Sequence changes at the interface of a three-helix minibinder and a biotin carboxyl carrier protein

The surface covered by the binder combines a nonpolar patch, formed by strand and loop residues, with charged side chains around it. It belongs to the biotin carboxyl carrier protein of acetyl-CoA carboxylase from Termititenax, a protein that carries the biotin used in the first committed step of fatty acid synthesis. All structures and binding outcomes described here are computed by a prediction model; none is measured.

Target sequence: MDFQRIEQFIKLVEQSDINGLTIEEGDCKIEIQKSNGPAVIPAGFFPPAPVAAEAADLVAVPETARVPGLQEIRSPMSGTFYQASAPDAAPLVKVGDRVDKGQPVCIVEAMKTFNEIEADSAGTIEEILAGNAQPVEAGQPLFRIRA
Starting binder sequence: ENEFERVARRFYRVYKYAKRQDYPKYLVRQLNRVYYMLERLEKKYDAGEVGREFEEMFEEFKEDFEEYLREVRRWRRSN

In silico complex, binder last:
Amino acid sequence: MDFQRIEQFIKLVEQSDINGLTIEEGDCKIEIQKSNGPAVIPAGFFPPAPVAAEAADLVAVPETARVPGLQEIRSPMSGTFYQASAPDAAPLVKVGDRVDKGQPVCIVEAMKTFNEIEADSAGTIEEILAGNAQPVEAGQPLFRIRA
Amino acid sequence: ENEFERVARRFYRVYKYAKRQDYPKYLVRQLNRVYYMLERLEKKYDAGEVGREFEEMFEEFKEDFEEYLREVRRWRRSN
Repeated sequence: MDFQRIEQFIKLVEQSDINGLTIEEGDCKIEIQKSNGPAVIPAGFFPPAPVAAEAADLVAVPETARVPGLQEIRSPMSGTFYQASAPDAAPLVKVGDRVDKGQPVCIVEAMKTFNEIEADSAGTIEEILAGNAQPVEAGQPLFRIRA
Repeated sequence: ENEFERVARRFYRVYKYAKRQDYPKYLVRQLNRVYYMLERLEKKYDAGEVGREFEEMFEEFKEDFEEYLREVRRWRRSN
């Protein structure tokens, strides 16, 4: 990607009514955005911030910046996800449950061994991202926790 | 009654007994894993899916169930 091509894309954004341009070629990604776009982000997963501050509506609050207290619990290994210690047992946690650091939240079975997965931090279970008896991979997010 | 039904009934009897014991966590987890294997087998059995895949899963279940029983005996000899 050369500077002449990048400069052409910048001019296209300036001359058009679009608010930004994203180009991805192979291992290269270029993102061009006009800074005068709206700062308010409608929340699909997160509710919109209240506009009581109005004068701070240009505060850059991207979706990722609205998650400083939102963390994920990830599987340390590939295996099978279970919500309960046995088929006849209650789930270890459910959405809305408060959990403490070190509290077991699920089971991942790998190589014929049950592994209790513990919460990395205290918080409230906001979402369970894997289904019971679902295969999961190492590093796959299993829970979303709100601190 | 066929072999699967007989072995499943034996498993449930062993499981009920084990829940009344103070076995160490590793034995409790081992039995619970075997119980999940049985749950999968029972789903296939009830659906009539008793071909080669079922037979392979059933043999693995029997092996893991017997391994649990061996581990319980080892633990008892040490305690």

On the target, Tyr82, Ala86, Pro87 and Phe114 form the nonpolar patch, while Asp88, Glu109, Lys112 and Glu116 supply charge. In the starting model, helix 2 of the binder lies over the patch: its Tyr36 touches all four nonpolar residues, and its Arg29 and Arg33 pair with target Glu116 and Glu109. Helix 1 approaches target Asp88 through Tyr15 and Lys19, and helix 3 approaches target Lys112 through Glu60 and Asp64. Each step below is compared with the template, meaning the best design so far.

1. The first replacement is Y35H, on helix 2 of the binder. Tyr35 lies against Pro87 and Asp88 of the target. Predicted affinity for the Y35H variant goes down by a large margin, and the template is unchanged. The model no longer places the binder reliably, so no contacts can be assigned to His35. A likely reason is that the smaller, more polar histidine ring covers Pro87 less well than tyrosine does.

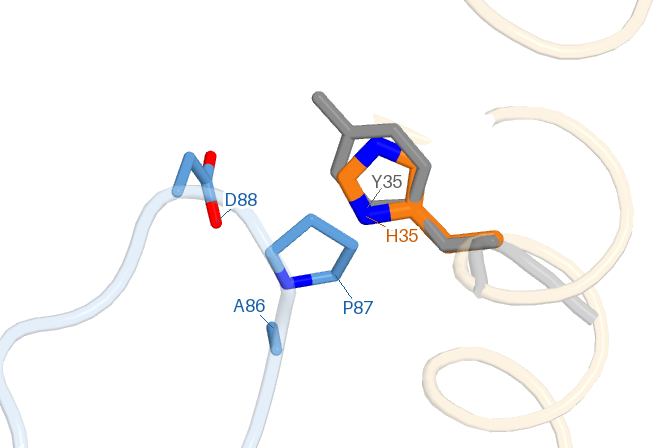
Close-up of Y35H near target residues Ala86, Pro87 and Asp88, with the old side chain in gray, the new one in orange and the target's residues in blue. These views use one predicted model apiece and draw its polar contacts as dashes; some don't hold up in repeat predictions, and the text doesn't count them.

2. Two replacements on helix 2 come together: Y36E and R40Q. Tyr36 rests on target residues Tyr82, Ala86, Pro87 and Phe114, and its side chain hydrogen-bonds to the backbone of Ala84 and Ala86. Arg40 hydrogen-bonds to target Tyr82. The predicted binding change for the pair is a large decrease, so the template stays. Neither new side chain has a dependable position. Glu36 probably suits the nonpolar patch poorly because it brings a negative charge, but the separate effect of R40Q remains unknown.

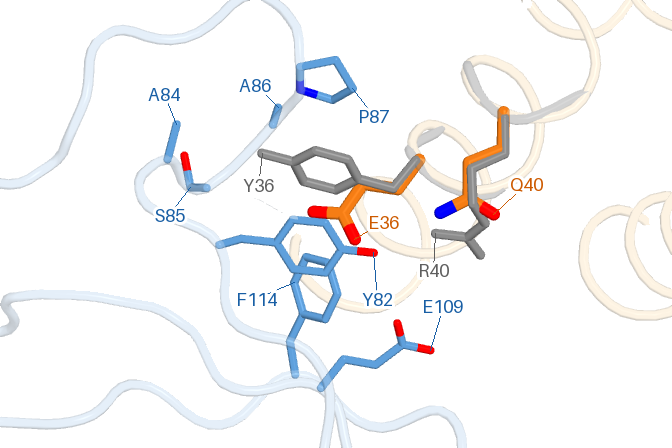
Close-up of Y36E and R40Q near target residues Tyr82, Ala86, Pro87 and Phe114.

3. The next pair is Y36R and E39R. Tyr36 has the contacts just described, and Glu39, also on helix 2, lies against target Pro87. The modeled complex suggests that the pair, versus the template, greatly loosens binding to the target; neither replacement is kept. The placement is too uncertain for new contacts to be read. Two added positive charges beside a largely nonpolar patch are a plausible cause, though the pair cannot show which one matters more.

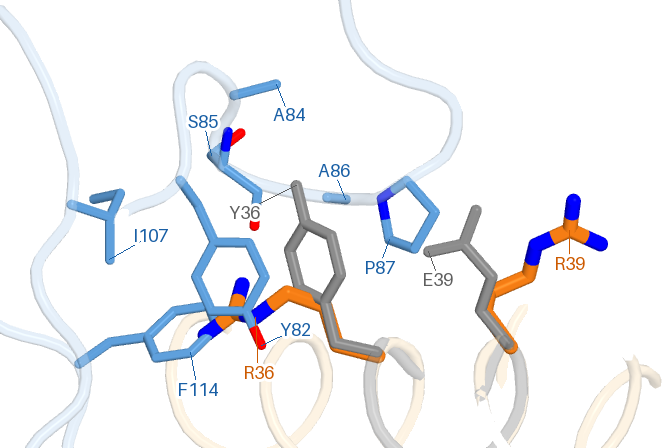
Close-up of Y36R and E39R near target residues Tyr82, Ala86, Pro87 and Phe114.

4. Helix 3 of the binder now carries the replacement D64M. Asp64 packs against target Lys112 and forms a salt bridge with it. Predicted affinity for the D64M variant goes down sharply, and the template is retained. No trustworthy arrangement of Met64 emerges. Methionine has no charge to pair with Lys112, which probably contributes to the loss, even though Glu60 also pairs with that lysine in the template.

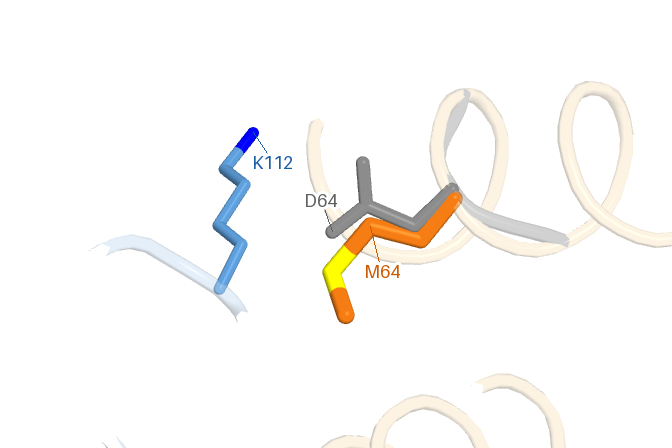
Close-up of D64M near target residue Lys112.

5. N32R and E39N are introduced together on helix 2. Asn32 packs on target Ser85 and Ala86, and its side chain hydrogen-bonds to the backbone of Ser85; Glu39 touches target Pro87. The predicted change in binding is a large decrease, and the template stands. The model gives no secure position for either new residue. Arginine is much larger than asparagine and may not fit in the same space, but the effect cannot be divided between the two replacements.

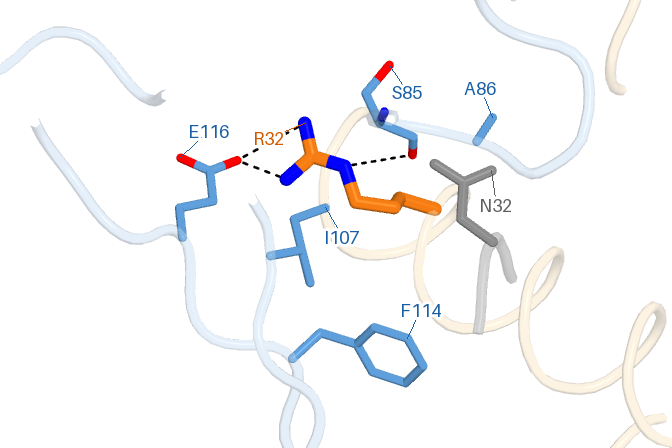
Close-up of N32R near target residues Ser85, Ala86 and Phe114.

6. The replacement R33D reverses the charge at a central position of helix 2. Arg33 packs on target Glu109, Lys112 and Phe114, forms a salt bridge with Glu109, and hydrogen-bonds through its side chain to the backbone of Lys112. The modeled complex suggests that R33D, versus the template, loosens binding to the target by a wide margin. The template does not change. The contacts of Asp33 cannot be assigned with confidence, but repulsion between its negative charge and Glu109 is a likely reason.

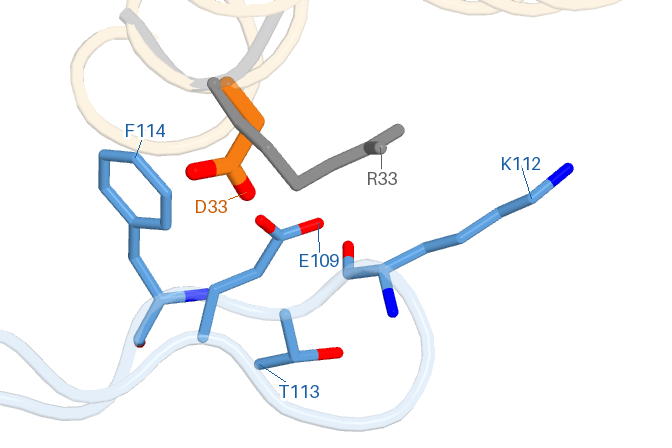
Close-up of R33D near target residues Glu109, Lys112 and Phe114.

7. R29T and Y36R form the next pair on helix 2. Arg29 packs on target Glu116 and makes a salt bridge with it, while Tyr36 covers the nonpolar patch. Predicted affinity for the double variant goes down, again by a large amount, and the template remains in place. The interface is not resolved well enough to list new contacts. Threonine cannot replace the charge pairing of Arg29, and Arg36 is poorly matched to the patch; either or both may be responsible.

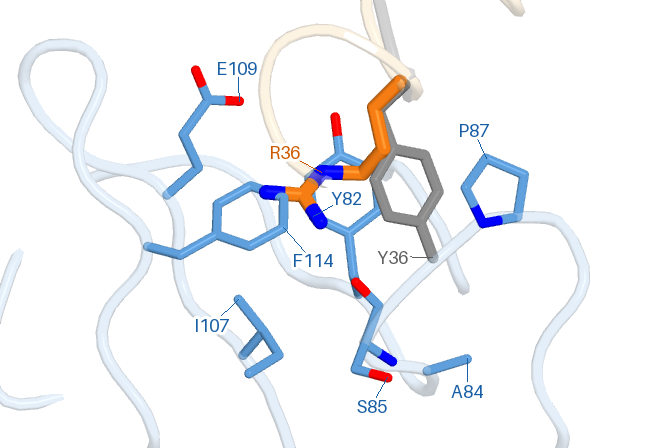
Close-up of Y36R near target residues Tyr82, Pro87 and Phe114.

8. N32G removes the side chain of Asn32, and with it the hydrogen bond to the backbone of target Ser85 and most of the packing on Ser85 and Ala86. The predicted binding change for N32G is none of note, so the template is kept as it was. Gly32 makes only slight contact with Ser85, Ala86, Pro87 and Phe114. Elsewhere, binder Tyr15 gains packing on target Ala86, while Tyr36 loses its hydrogen bond to the backbone of that residue. The asparagine side chain therefore appears to contribute little net benefit.

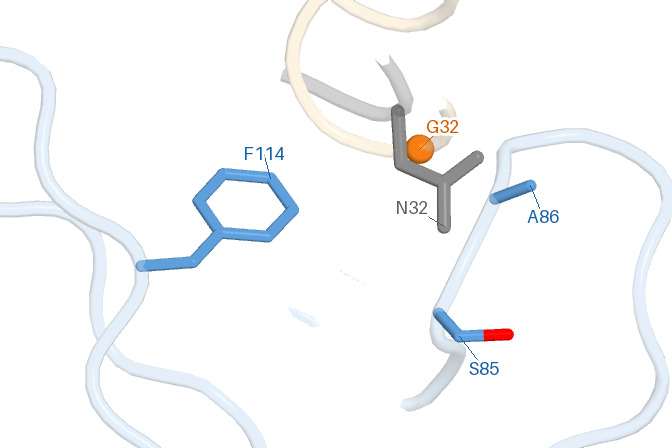
Close-up of N32G near target residues Ser85, Ala86 and Phe114.

9. On helix 1, the replacement is Y15R. Tyr15 packs on target Asp88 and hydrogen-bonds to it. The modeled complex suggests that Y15R, versus the template, tightens binding to the target. Y15R is carried forward, and the template now has Arg15. The new side chain forms a salt bridge with Asp88, while neighboring Lys19 loses its own salt bridge with the same residue. The positive charge of arginine is a natural match for the aspartate, which probably explains the predicted gain.

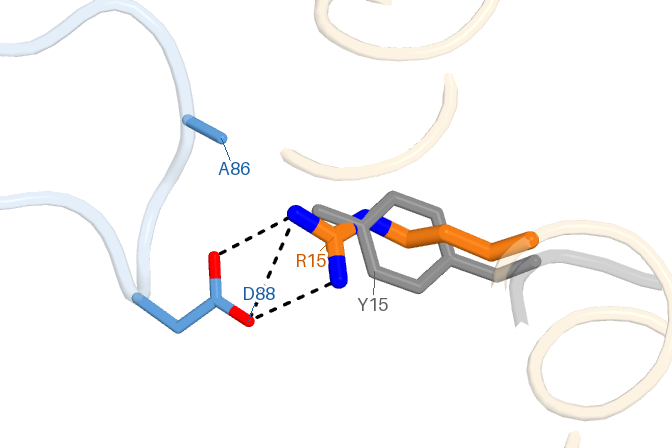
Close-up of Y15R near target residues Ala86 and Asp88.

10. N32D is made on this new template, where Asn32 packs on target Ser85, Ala86 and Phe114 and hydrogen-bonds to the backbone of Ser85. Predicted affinity for the N32D variant goes down strongly, and Asn32 is retained. Asp32 still packs on the same three residues, but the hydrogen bond is gone and the whole binder shifts on the target. Since N32G also loses that bond at no predicted cost, the added negative charge is the more likely problem.

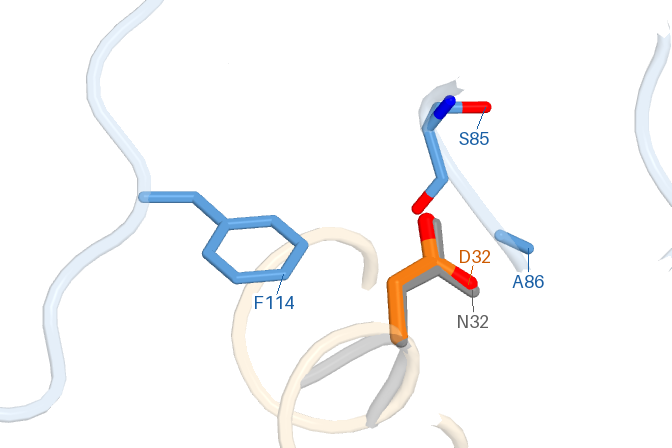
Close-up of N32D near target residues Ser85, Ala86 and Phe114, with the old binder laid onto the new pose.

11. R15I returns to helix 1, where Arg15 holds its salt bridge with target Asp88. The predicted binding change for R15I is a large decrease, and the template keeps Arg15. The binder's position becomes uncertain, and Ile15 has no assignable contacts. Isoleucine can neither pair with the charge of Asp88 nor hydrogen-bond to it through its side chain, which is a probable reason for the loss.

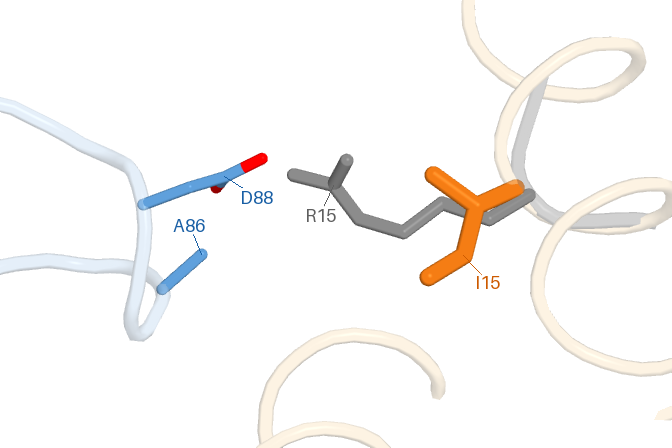
Close-up of R15I near target residues Ala86 and Asp88.

12. N32V places a branched, nonpolar side chain where Asn32 packs on target Ser85, Ala86 and Phe114 and hydrogen-bonds to the backbone of Ser85. The modeled complex suggests that N32V, versus the template, loosens binding to the target considerably, so the template is unchanged. No firm placement is available for Val32. The lost hydrogen bond is not a sufficient explanation, because glycine loses it too, and the contacts do not otherwise account for the result.

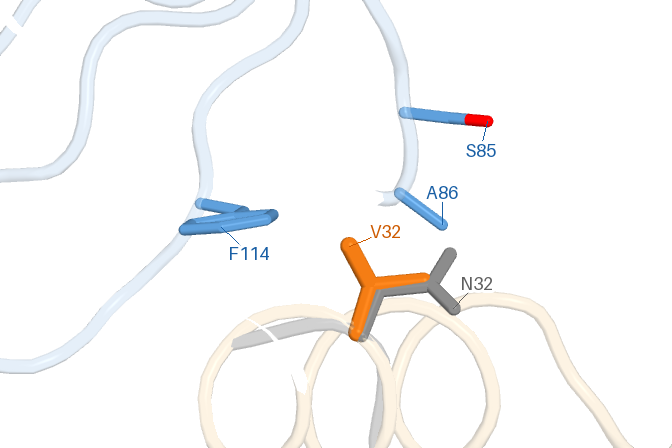
Close-up of N32V near target residues Ser85, Ala86 and Phe114.

13. R15E reverses the charge at position 15, where Arg15 forms a salt bridge with target Asp88. Predicted affinity for the R15E variant goes down by a large margin; Arg15 stays in the template. The model cannot settle the binder confidently on the target. Glutamate and Asp88 are both negatively charged, so repulsion between them is the simplest likely reason.

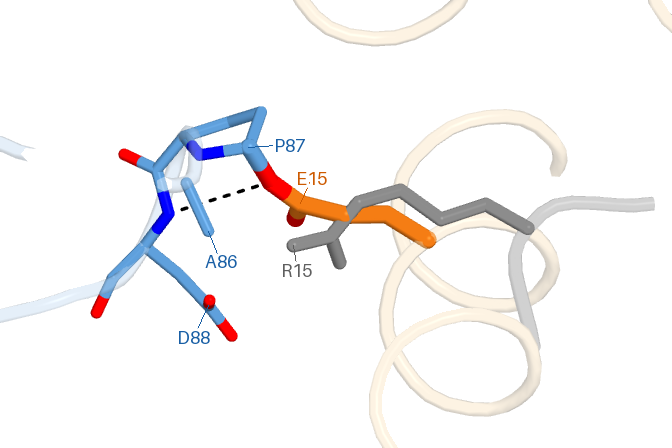
Close-up of R15E near target residues Ala86, Pro87 and Asp88.

14. E39W exchanges a charged side chain on helix 2 for a large aromatic one. Glu39 packs on target Pro87 alone. The predicted binding change for E39W is an increase, and the replacement is carried forward, so the template now has both Arg15 and Trp39. Trp39 keeps the contact with Pro87 and adds one with target Ala133. Its larger nonpolar surface probably suits these two residues better than glutamate does.

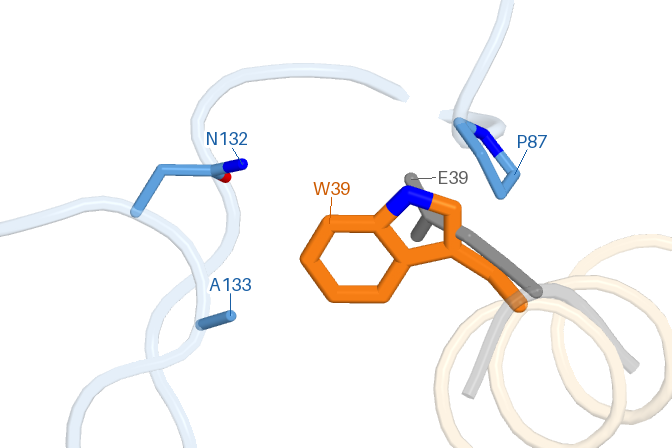
Close-up of E39W near target residues Pro87, Asn132 and Ala133.

15. R40K exchanges one positively charged side chain for another. Arg40 packs on target Tyr82 and hydrogen-bonds to it. The modeled complex suggests that R40K, versus the template, makes little difference to binding, and Arg40 is retained. Lys40 keeps the hydrogen bond but not the packing, and binder Arg29 loses its packing on target Glu116. The preserved hydrogen bond may explain why so little changes.

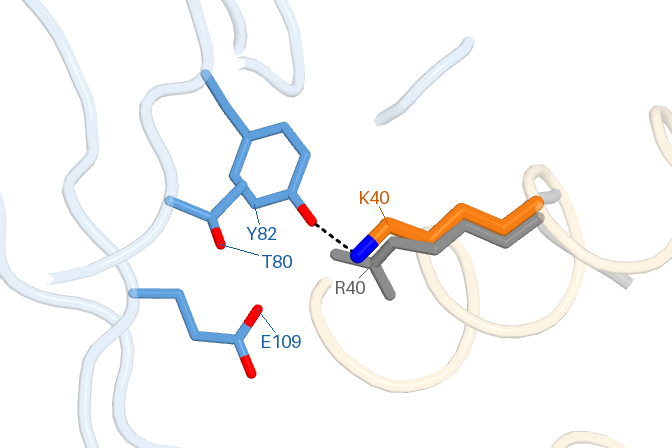
Close-up of R40K near target residues Tyr82 and Glu109.

16. R29M and Y36W are made together on helix 2. Arg29 is associated with target Glu116, and Tyr36 covers Tyr82, Ala86, Pro87 and Phe114 while hydrogen-bonding to the backbone of Ala84 and Ala86. Predicted affinity for the double variant goes up, and both replacements are carried forward. Met29 now packs on Phe114. Trp36 keeps the four packing contacts of tyrosine, adds Ala84 and Asn132, and hydrogen-bonds to the backbone of Ala84 and Ser85. Arg40 gains packing on Ala133, which Trp39 gives up. More nonpolar contact is a likely reason, but the two contributions cannot be separated.

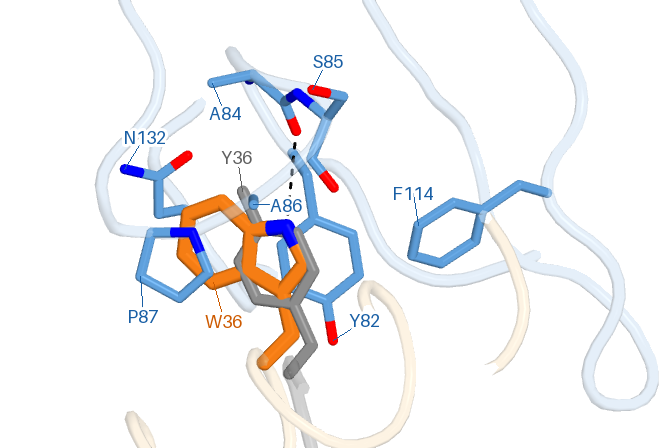
Close-up of Y36W near target residues Tyr82, Ala86, Pro87, Phe114 and Asn132.

The best design overall is the product of this last step. It differs from the starting binder by Y15R, R29M, Y36W and E39W, and its predicted binding is far better than that of the start.

Final binder sequence: ENEFERVARRFYRVRKYAKRQDYPKYLVMQLNRVYWMLWRLEKKYDAGEVGREFEEMFEEFKEDFEEYLREVRRWRRSN

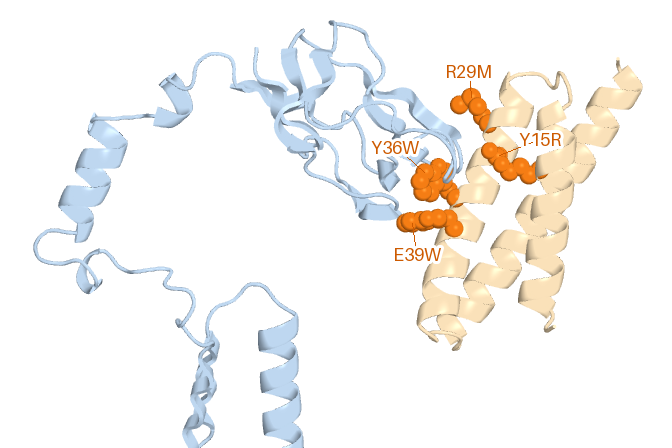
The whole final complex, with the target in pale blue, the binder in pale orange and the side chains that differ from the start shown as orange spheres.

What this target wants from a binder, as far as the predictions show, is a broad aromatic and nonpolar face on helix 2, flanked by charges that complement its own. At position 36 they favor a large aromatic residue over the patch of Tyr82, Ala86, Pro87 and Phe114. Tryptophan is in the best design, though it arrives with R29M, and the charged alternatives Glu and Arg appear only in losing pairs. Tyr35 is better kept than changed to histidine, and Trp39 is favored over glutamate beside Pro87. Met29 is acceptable alongside Trp36, but its own effect is untested.

Charge needs equal care. The predictions favor Arg15 opposite Asp88, with tyrosine weaker and isoleucine or glutamate much worse. They also favor Arg33 opposite Glu109 and Asp64 opposite Lys112. Position 40 accepts arginine or lysine about equally, both able to hydrogen-bond to Tyr82.

Position 32 is less easily explained: asparagine and glycine are predicted to perform alike, whereas aspartate and valine are strongly disfavored, and arginine fails in a pair. The changes to avoid are therefore like charges placed against Asp88 or Glu109, loss of the charge facing Lys112, and charged residues set into the nonpolar patch.